# Changing a nanobody against a bacterial DUF4411 protein

The target is a bacterial DUF4411 family protein, or possibly one domain of it: MDLREGPSTRIDLEEDVDVDLLRRVIEEGYARDLTDQEIEIIGRDPFLISHALKSPDQRCVVTAEISKPSKQRANRKVPDVCNDFGIRPMDSF

The starting nanobody, numbered sequentially along its chain: QVQLVESGGGLVQAGGSLRLSCAASGSIPSTNIMGWYRQAPGKQRELVAAIYGNVYARYADSVKGRFTISRDNAKNTVYLQMNSLKPGDTAVYYCNLNGSDGGDYENYWGQGTQVTVSS

Folding the sequences together gives this model.
Amino acid sequence: MDLREGPSTRIDLEEDVDVDLLRRVIEEGYARDLTDQEIEIIGRDPFLISHALKSPDQRCVVTAEISKPSKQRANRKVPDVCNDFGIRPMDSF
Amino acid sequence: QVQLVESGGGLVQAGGSLRLSCAASGSIPSTNIMGWYRQAPGKQRELVAAIYGNVYARYADSVKGRFTISRDNAKNTVYLQMNSLKPGDTAVYYCNLNGSDGGDYENYWGQGTQVTVSS
């Protein structure tokens, strides 16, 4: 999974974390009461999505995950979470 | 309803190390992000490191490779191991907990601990 800006320019993930955006992605995209096991399942995905959320019109998330809209909580797929925030997901193929 | 107590600051020579600790108590939200911010005189407070859970951490570019954030969830305590300190790391370091208390996102702050790095 990576982050891109403009017409496919890859962005280095060296940006500072916006903790308010990160919190928002976790709680609104996944759940407000994740268990420790669920946090491990989600992994680093919320960090990348939160960076895209800094400029959702300018940034997209590249992922190999396939949309599965019926999944809930920590099992939600990156494309589906991105769509909740108006972030364009792109496949890695 | 969250109290944060920092410790571990002090004076150290350049190249030295310090370990900061921050213990959280009170009504801690189950999903929260803990971290360290710093503020040098005349500058804005900036994020140093944040940790989600006890393994997923991110760092400011200026401290990558030198600082390590860690967290003991059983004790609700976050640590910042600071190695290879530089005079530019001189600042008041603040512990932060970002969590929700049922509606709005809340930021809880410690009182700060001074870190001074002499050349």

Nothing here was tested in the lab: every structure and every effect on binding is a model's prediction.

## Asparagine 32 to tyrosine, serine 100 to histidine

The nanobody's Asn32, in the CDR1 binding loop, and Ser100, in CDR3, both gain rings. The starting design has no reliable pose, so their original contacts are unknown. The variant comes out behind in the prediction. Its own placement is also uncertain, leaving no contacts to explain why.

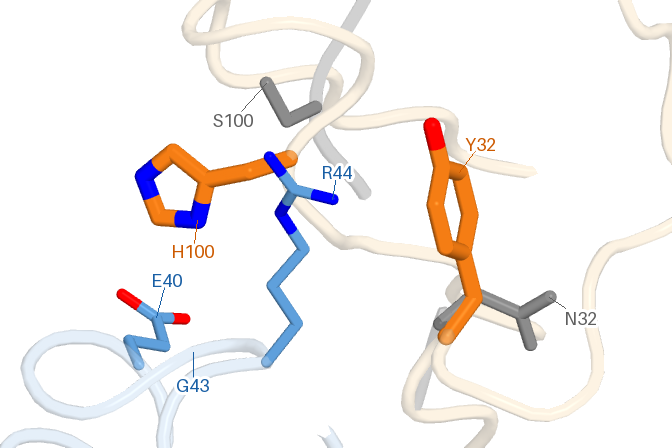
Asparagine 32 to tyrosine and serine 100 to histidine near target Glu40, Gly43 and Arg44, with the old binder laid onto the new pose (old side chains gray, new orange, target blue). Only one of the repeated predictions is pictured each time, with dashes for its possible hydrogen bonds; the description keeps to bonds found in a majority of the models.

## Serine 100 to histidine, glycine 103 to aspartate

Histidine 100 is now paired with an acid in place of the nanobody's flexible Gly103, also in CDR3. Neither original residue has a known partner. Predicted affinity falls, and again no dependable pose emerges.

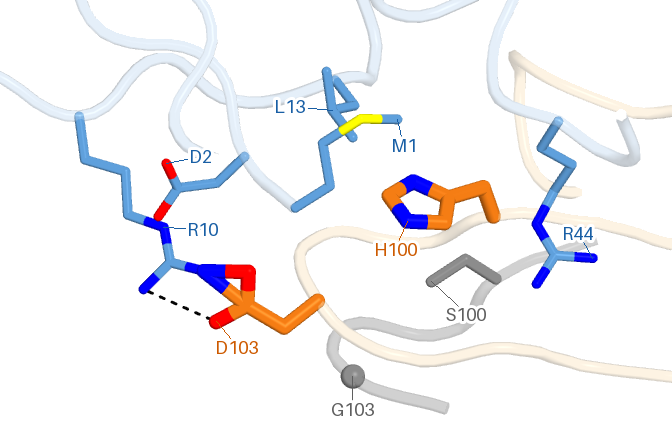
Serine 100 to histidine and glycine 103 to aspartate with target Met1, Asp2, Arg10, Leu13 and Arg44, the old binder laid onto the new pose.

## Arginine 58 to proline, tyrosine 105 to tryptophan

The nanobody's Arg58 in CDR2 becomes a rigid proline, and Tyr105 in CDR3 gets a larger ring; what they touched is unknown. The predicted effect is negative. Proline may strain the backbone, but without a trustworthy pose that is a guess.

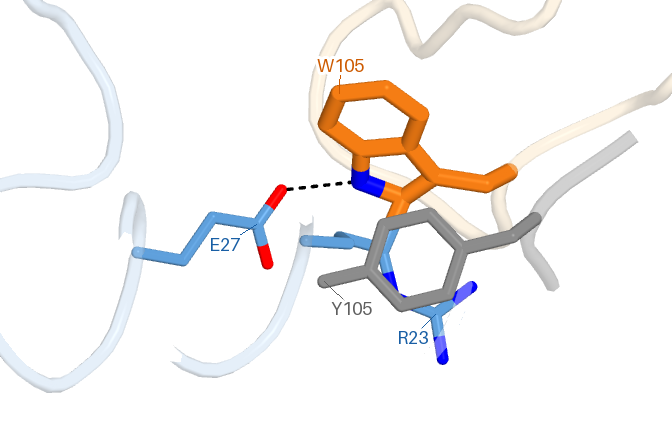
Tyrosine 105 to tryptophan with target Arg23 and Glu27, the old binder laid onto the new pose.

## Threonine 31 to aspartate, arginine 58 to phenylalanine, asparagine 107 to glutamate

These changes, one per loop and all without known contacts, make the nanobody more negative. The variant underperforms in silico and remains unplaced. Added negative charge may suit this acid-rich target poorly, though no single change can be blamed.

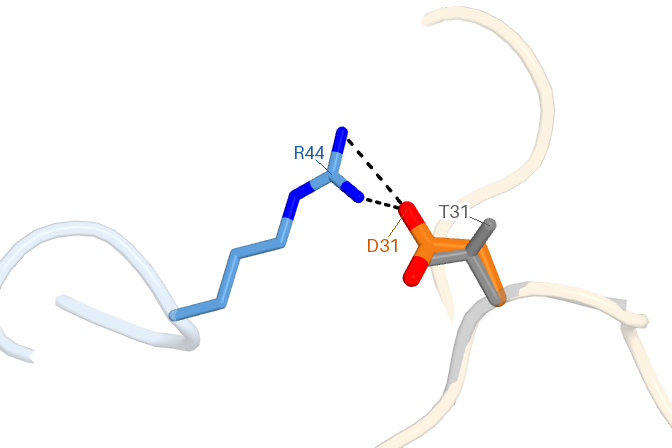
Threonine 31 to aspartate with target Arg44, the old binder laid onto the new pose.

## Isoleucine 33 to phenylalanine, tyrosine 105 to arginine

The nanobody gains an aromatic ring at Ile33 in CDR1 and trades Tyr105 for a positive charge, again with no established partners. The pair is predicted to impair binding. The pose is too uncertain to suggest a cause, and the starting sequence remains the working design.

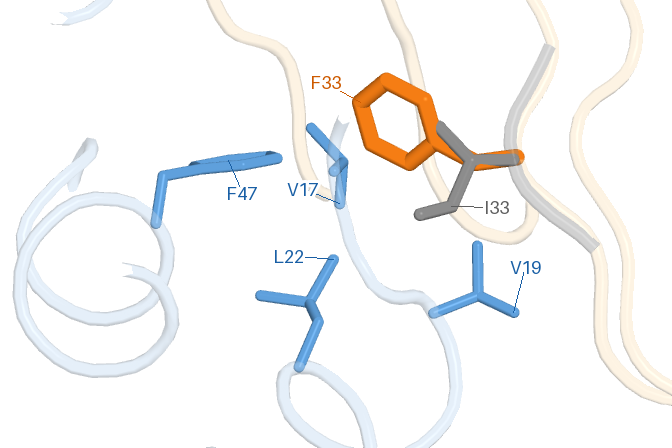
Isoleucine 33 to phenylalanine with target Val17, Val19, Leu22 and Phe47, the old binder laid onto the new pose.

## Valine 55 to arginine

The nanobody's Val55, a short hydrophobic CDR2 residue with no assignable contacts, becomes long and positively charged. Predicted affinity rises, and this variant becomes the working design.

The complex now has a credible pose, with Arg55 lying against the target's helical Glu40 and forming a salt bridge to it. Valine offers neither that reach nor that charge, so the pairing probably helps settle the nanobody in one orientation.

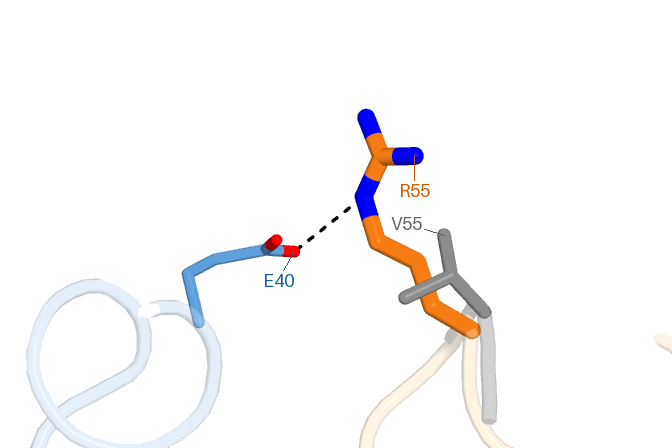
Valine 55 to arginine with target Glu40.

## Glycine 53 to valine

The nanobody's Gly53 in CDR2, which only grazes the target's Ile39, receives a branched side chain. The predicted effect is strongly negative, and the pose becomes unreliable. Valine might seem a natural partner for isoleucine, but there may be no room for it, or the loop may need a backbone shape that glycine adopts more easily.

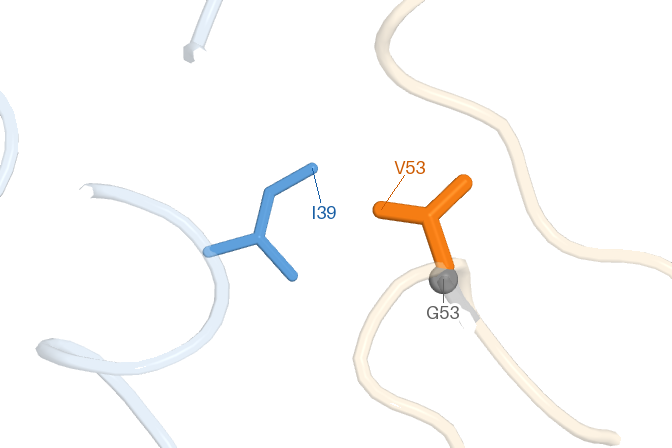
Glycine 53 to valine with target Ile39.

## Tyrosine 56 to glycine, asparagine 98 to aspartate

The nanobody's Tyr56 in CDR2 rests against target Ile39, Glu40, Gly43, Arg44 and Phe47 and hydrogen-bonds to Glu40. Its Asn98 in CDR3 contacts target Val19 and Arg23 and hydrogen-bonds to Asp20 and Arg23.

With glycine and aspartate in their places, the variant comes out far behind in the prediction and loses its defined pose. Glycine removes a broad contact surface, while aspartate would put a negative charge beside the target's Asp20. Either could be responsible.

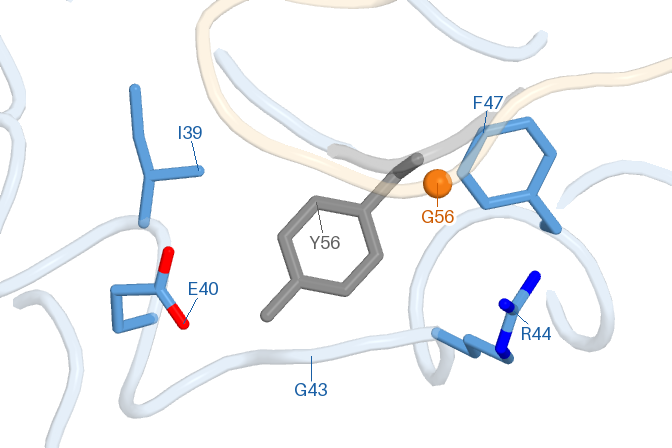
Tyrosine 56 to glycine with target Ile39, Glu40, Gly43, Arg44 and Phe47, the variant laid onto the earlier design's pose.

## Tyrosine 52 to tryptophan, tyrosine 105 to proline

The nanobody's Tyr52 in CDR2 sits against target Ile26 and Ile39, while Tyr105 has no consistent partner. With tryptophan and proline there, predicted affinity rises sharply, and both changes enter the working design.

Trp52 keeps the old contacts and extends to target Ile42, Pro46 and Phe47. Pro105 just brushes target Arg23, and the nanobody's Ser30 loses a hydrogen bond to the target's Arg32 backbone. The larger ring covering more of a hydrophobic patch is the likeliest explanation, although proline could contribute by stiffening CDR3.

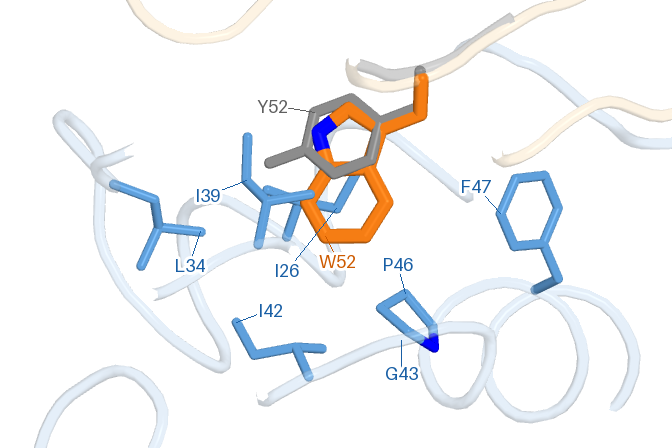
Tyrosine 52 to tryptophan with target Ile26, Leu34, Ile39, Ile42, Gly43, Pro46 and Phe47.

## Threonine 31 to asparagine, glycine 99 to arginine, serine 100 to threonine

The nanobody's Thr31 contacts target Glu27 and hydrogen-bonds to the Arg32 backbone. Its Gly99 skims target Arg23, and Ser100 hydrogen-bonds to Arg23 and Glu27. Changing all three is predicted to impair binding.

Asn31 keeps only the backbone bond, and Arg99 lightly touches target Arg23 and Glu27. Thr100 leans on target Arg23 and Ile26 without serine's hydrogen bonds, and the nanobody's Asn98 loses its bond to target Asp20. New contacts appear elsewhere, including a bond from the nanobody's Gly102 backbone to target Glu27, but they may not make up for the disrupted polar network.

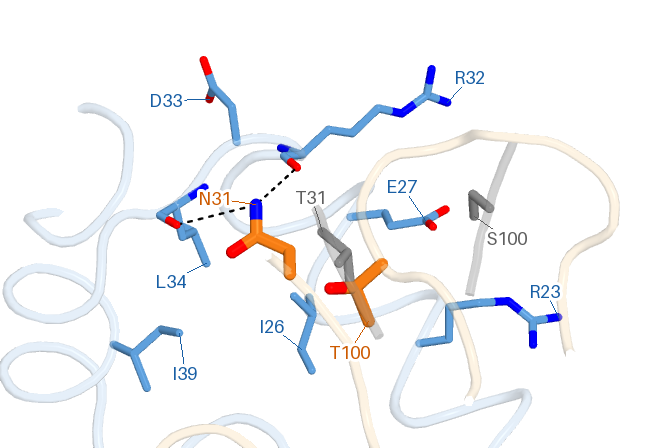
Threonine 31 to asparagine and serine 100 to threonine with target Arg23, Ile26, Glu27, Arg32, Asp33, Leu34 and Ile39.

## Asparagine 54 to lysine, glycine 99 to arginine

Positive charges replace the nanobody's Asn54, which has no lasting contact from CDR2, and Gly99, at the edge of target Arg23. The variant underperforms the working design in silico. Lys54 finds no stable partner, and Arg99 merely grazes target Arg23. Neither charge is paired, but the contacts show no clear cause for the decline.

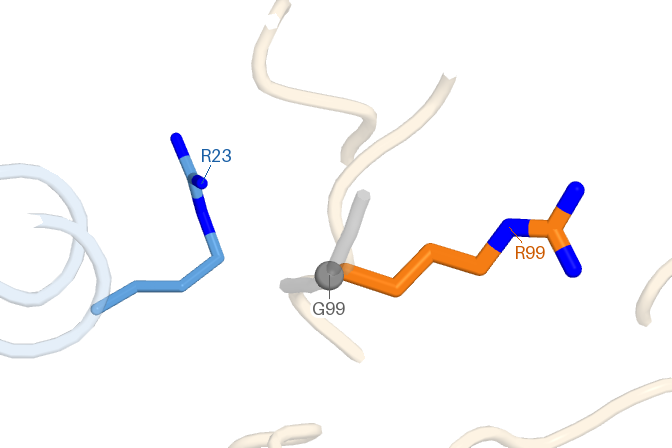
Glycine 99 to arginine with target Arg23.

## Proline 29 to serine, asparagine 54 to lysine, glycine 99 to arginine

The same two changes return, joined by serine at the nanobody's Pro29, a CDR1 residue with no regular target contact. This combination comes out ahead in the prediction, and all three changes are carried forward.

Ser29 also stays off the target, but Lys54 now forms a salt bridge with target Asp36, and Arg99 brushes Arg23 and Glu27. The nanobody's Ser30 gains a hydrogen bond to target Asp36. Its Thr31 gives up target Glu27 and the Arg32 backbone bond, instead resting on Arg32 and bonding to the Leu34 backbone.

Only position 29 separates this variant from the previous one, so serine makes the difference in this background. Removing proline's constraint probably lets CDR1 and its neighbors settle differently.

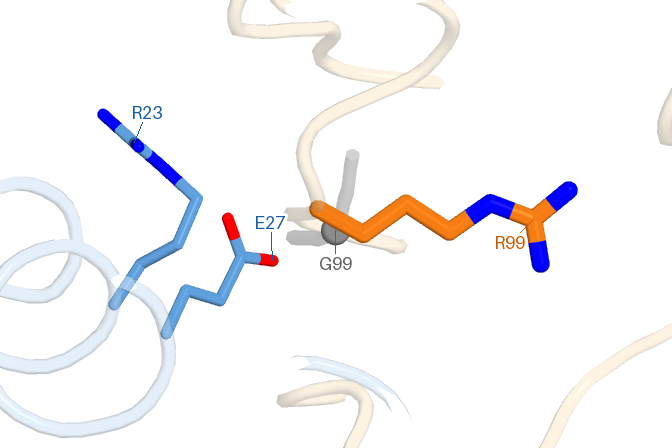
Glycine 99 to arginine with target Arg23 and Glu27.

## Asparagine 98 to glycine, arginine 99 to asparagine

The nanobody's Asn98 touches target Val19 and hydrogen-bonds to Asp20 and Arg23, while Arg99 makes only glancing contact with Arg23 and Glu27. Shortening both makes predicted affinity fall steeply.

Gly98 and Asn99 do little more than skim target Arg23. The nanobody also loses Thr31's contact with target Leu34 and the bond from its Ser100 backbone to target Glu27. Losing Asn98 is the likelier cause, since its amide can donate a hydrogen bond to an acid while accepting one from arginine.

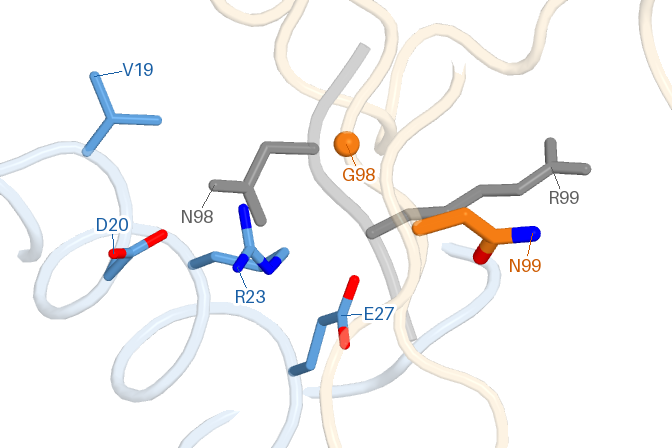
Asparagine 98 to glycine and arginine 99 to asparagine with target Val19, Asp20, Arg23 and Glu27.

## Glycine 103 to serine

The nanobody's Gly103, in faint contact with target Arg32, gains a small polar side chain. Predicted affinity is essentially unchanged, and the working design keeps glycine. Ser103 has no persistent partner, while the nanobody's Pro105 settles against target Arg23. Position 103 seems peripheral enough to tolerate serine.

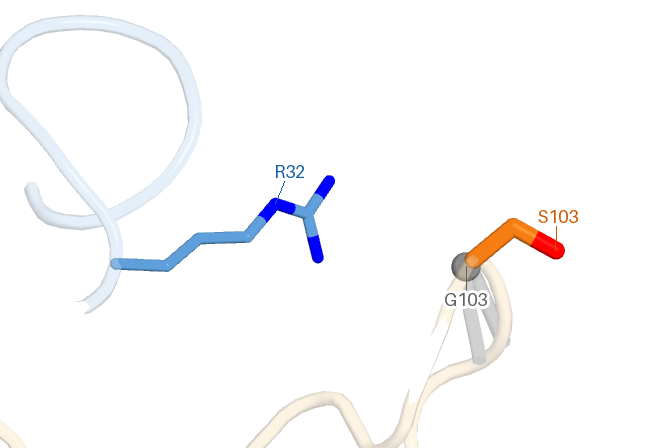
Glycine 103 to serine with target Arg32.

## Threonine 31 to asparagine

This time the nanobody's Thr31 changes alone, from a position where it lies against target Arg32 and Leu34 and bonds to the Leu34 backbone. The predicted effect is about neutral, so threonine stays. Asn31 still contacts target Leu34 and bonds instead to the backbone of Ala31 and Arg32, apparently an even trade along the same target loop.

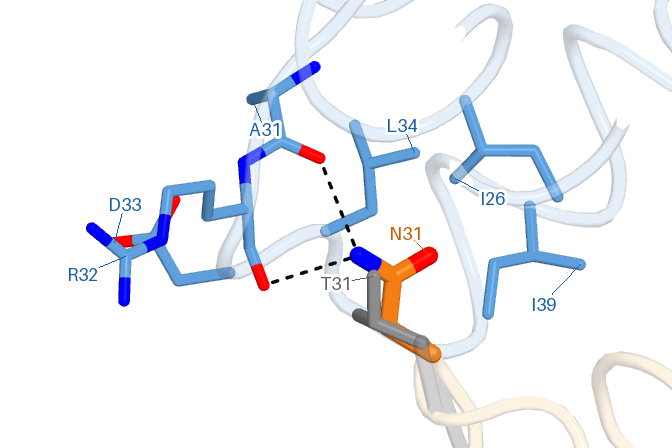
Threonine 31 to asparagine with target Ile26, Ala31, Arg32, Asp33, Leu34 and Ile39.

## Arginine 55 to leucine, tyrosine 56 to valine

Aliphatic side chains replace the nanobody's Arg55, which salt-bridges to target Glu40, and Tyr56, which hydrogen-bonds to Glu40 and covers Ile39, Gly43, Arg44 and Phe47. The variant underperforms by a wide margin in silico.

Leu55 still touches target Glu40 but cannot pair with its charge. Val56 retains target Gly43, Arg44 and Phe47 but loses Ile39 and Glu40, and the nanobody's Thr31 loses its backbone bond to target Leu34. Stripping Glu40 of both polar partners probably matters, though the two changes cannot be separated.

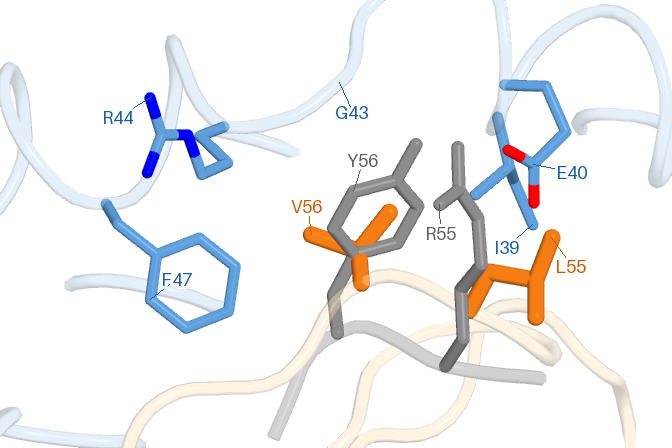
Arginine 55 to leucine and tyrosine 56 to valine with target Ile39, Glu40, Gly43, Arg44 and Phe47.

## What this target wants from a binder

The best design carries Ser29, Trp52, Lys54, Arg55, Arg99 and Pro105. It comes out far ahead of the start in the prediction, with a confidently modelled interface.

Its sequence is: QVQLVESGGGLVQAGGSLRLSCAASGSISSTNIMGWYRQAPGKQRELVAAIWGKRYARYADSVKGRFTISRDNAKNTVYLQMNSLKPGDTAVYYCNLNRSDGGDPENYWGQGTQVTVSS

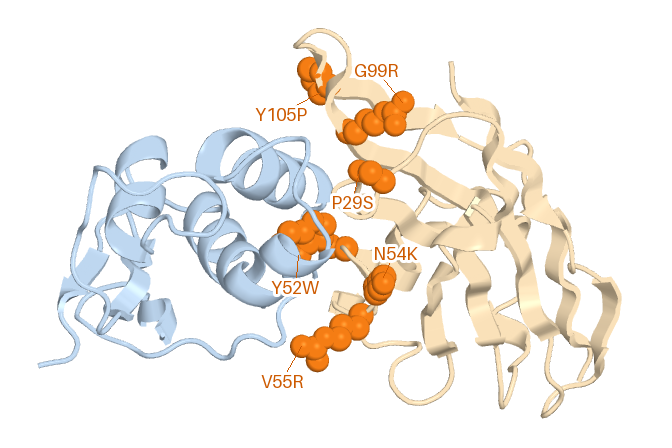
The whole final complex, with the target pale blue, the binder pale orange and side chains that differ from the start as orange spheres.

The predictions favor large aromatics in CDR2 against the target's hydrophobic helical surface: Trp52 over target Ile26, Ile39, Ile42, Pro46 and Phe47, with Tyr56 alongside, bonding to Glu40. The nanobody's Ile33 adds hydrophobic contact with target Val19, Leu22 and Ile26.

Around that core, they favor positive charges that reach a partner: Arg55 to target Glu40 and, with serine at nanobody position 29, Lys54 to target Asp36. In CDR3, the small polar Asn98 and Ser100 supply hydrogen bonds to the target's Asp20, Arg23 and Glu27. In CDR1, either threonine or asparagine at position 31 can bond to the target's loop backbone.

The predictions argue against replacing the nanobody's Gly53 with valine and, from combined changes only, against shrinking Tyr56, removing Arg55's charge or replacing Asn98 with glycine or aspartate. Extra positive charge without a partner brings no predicted benefit.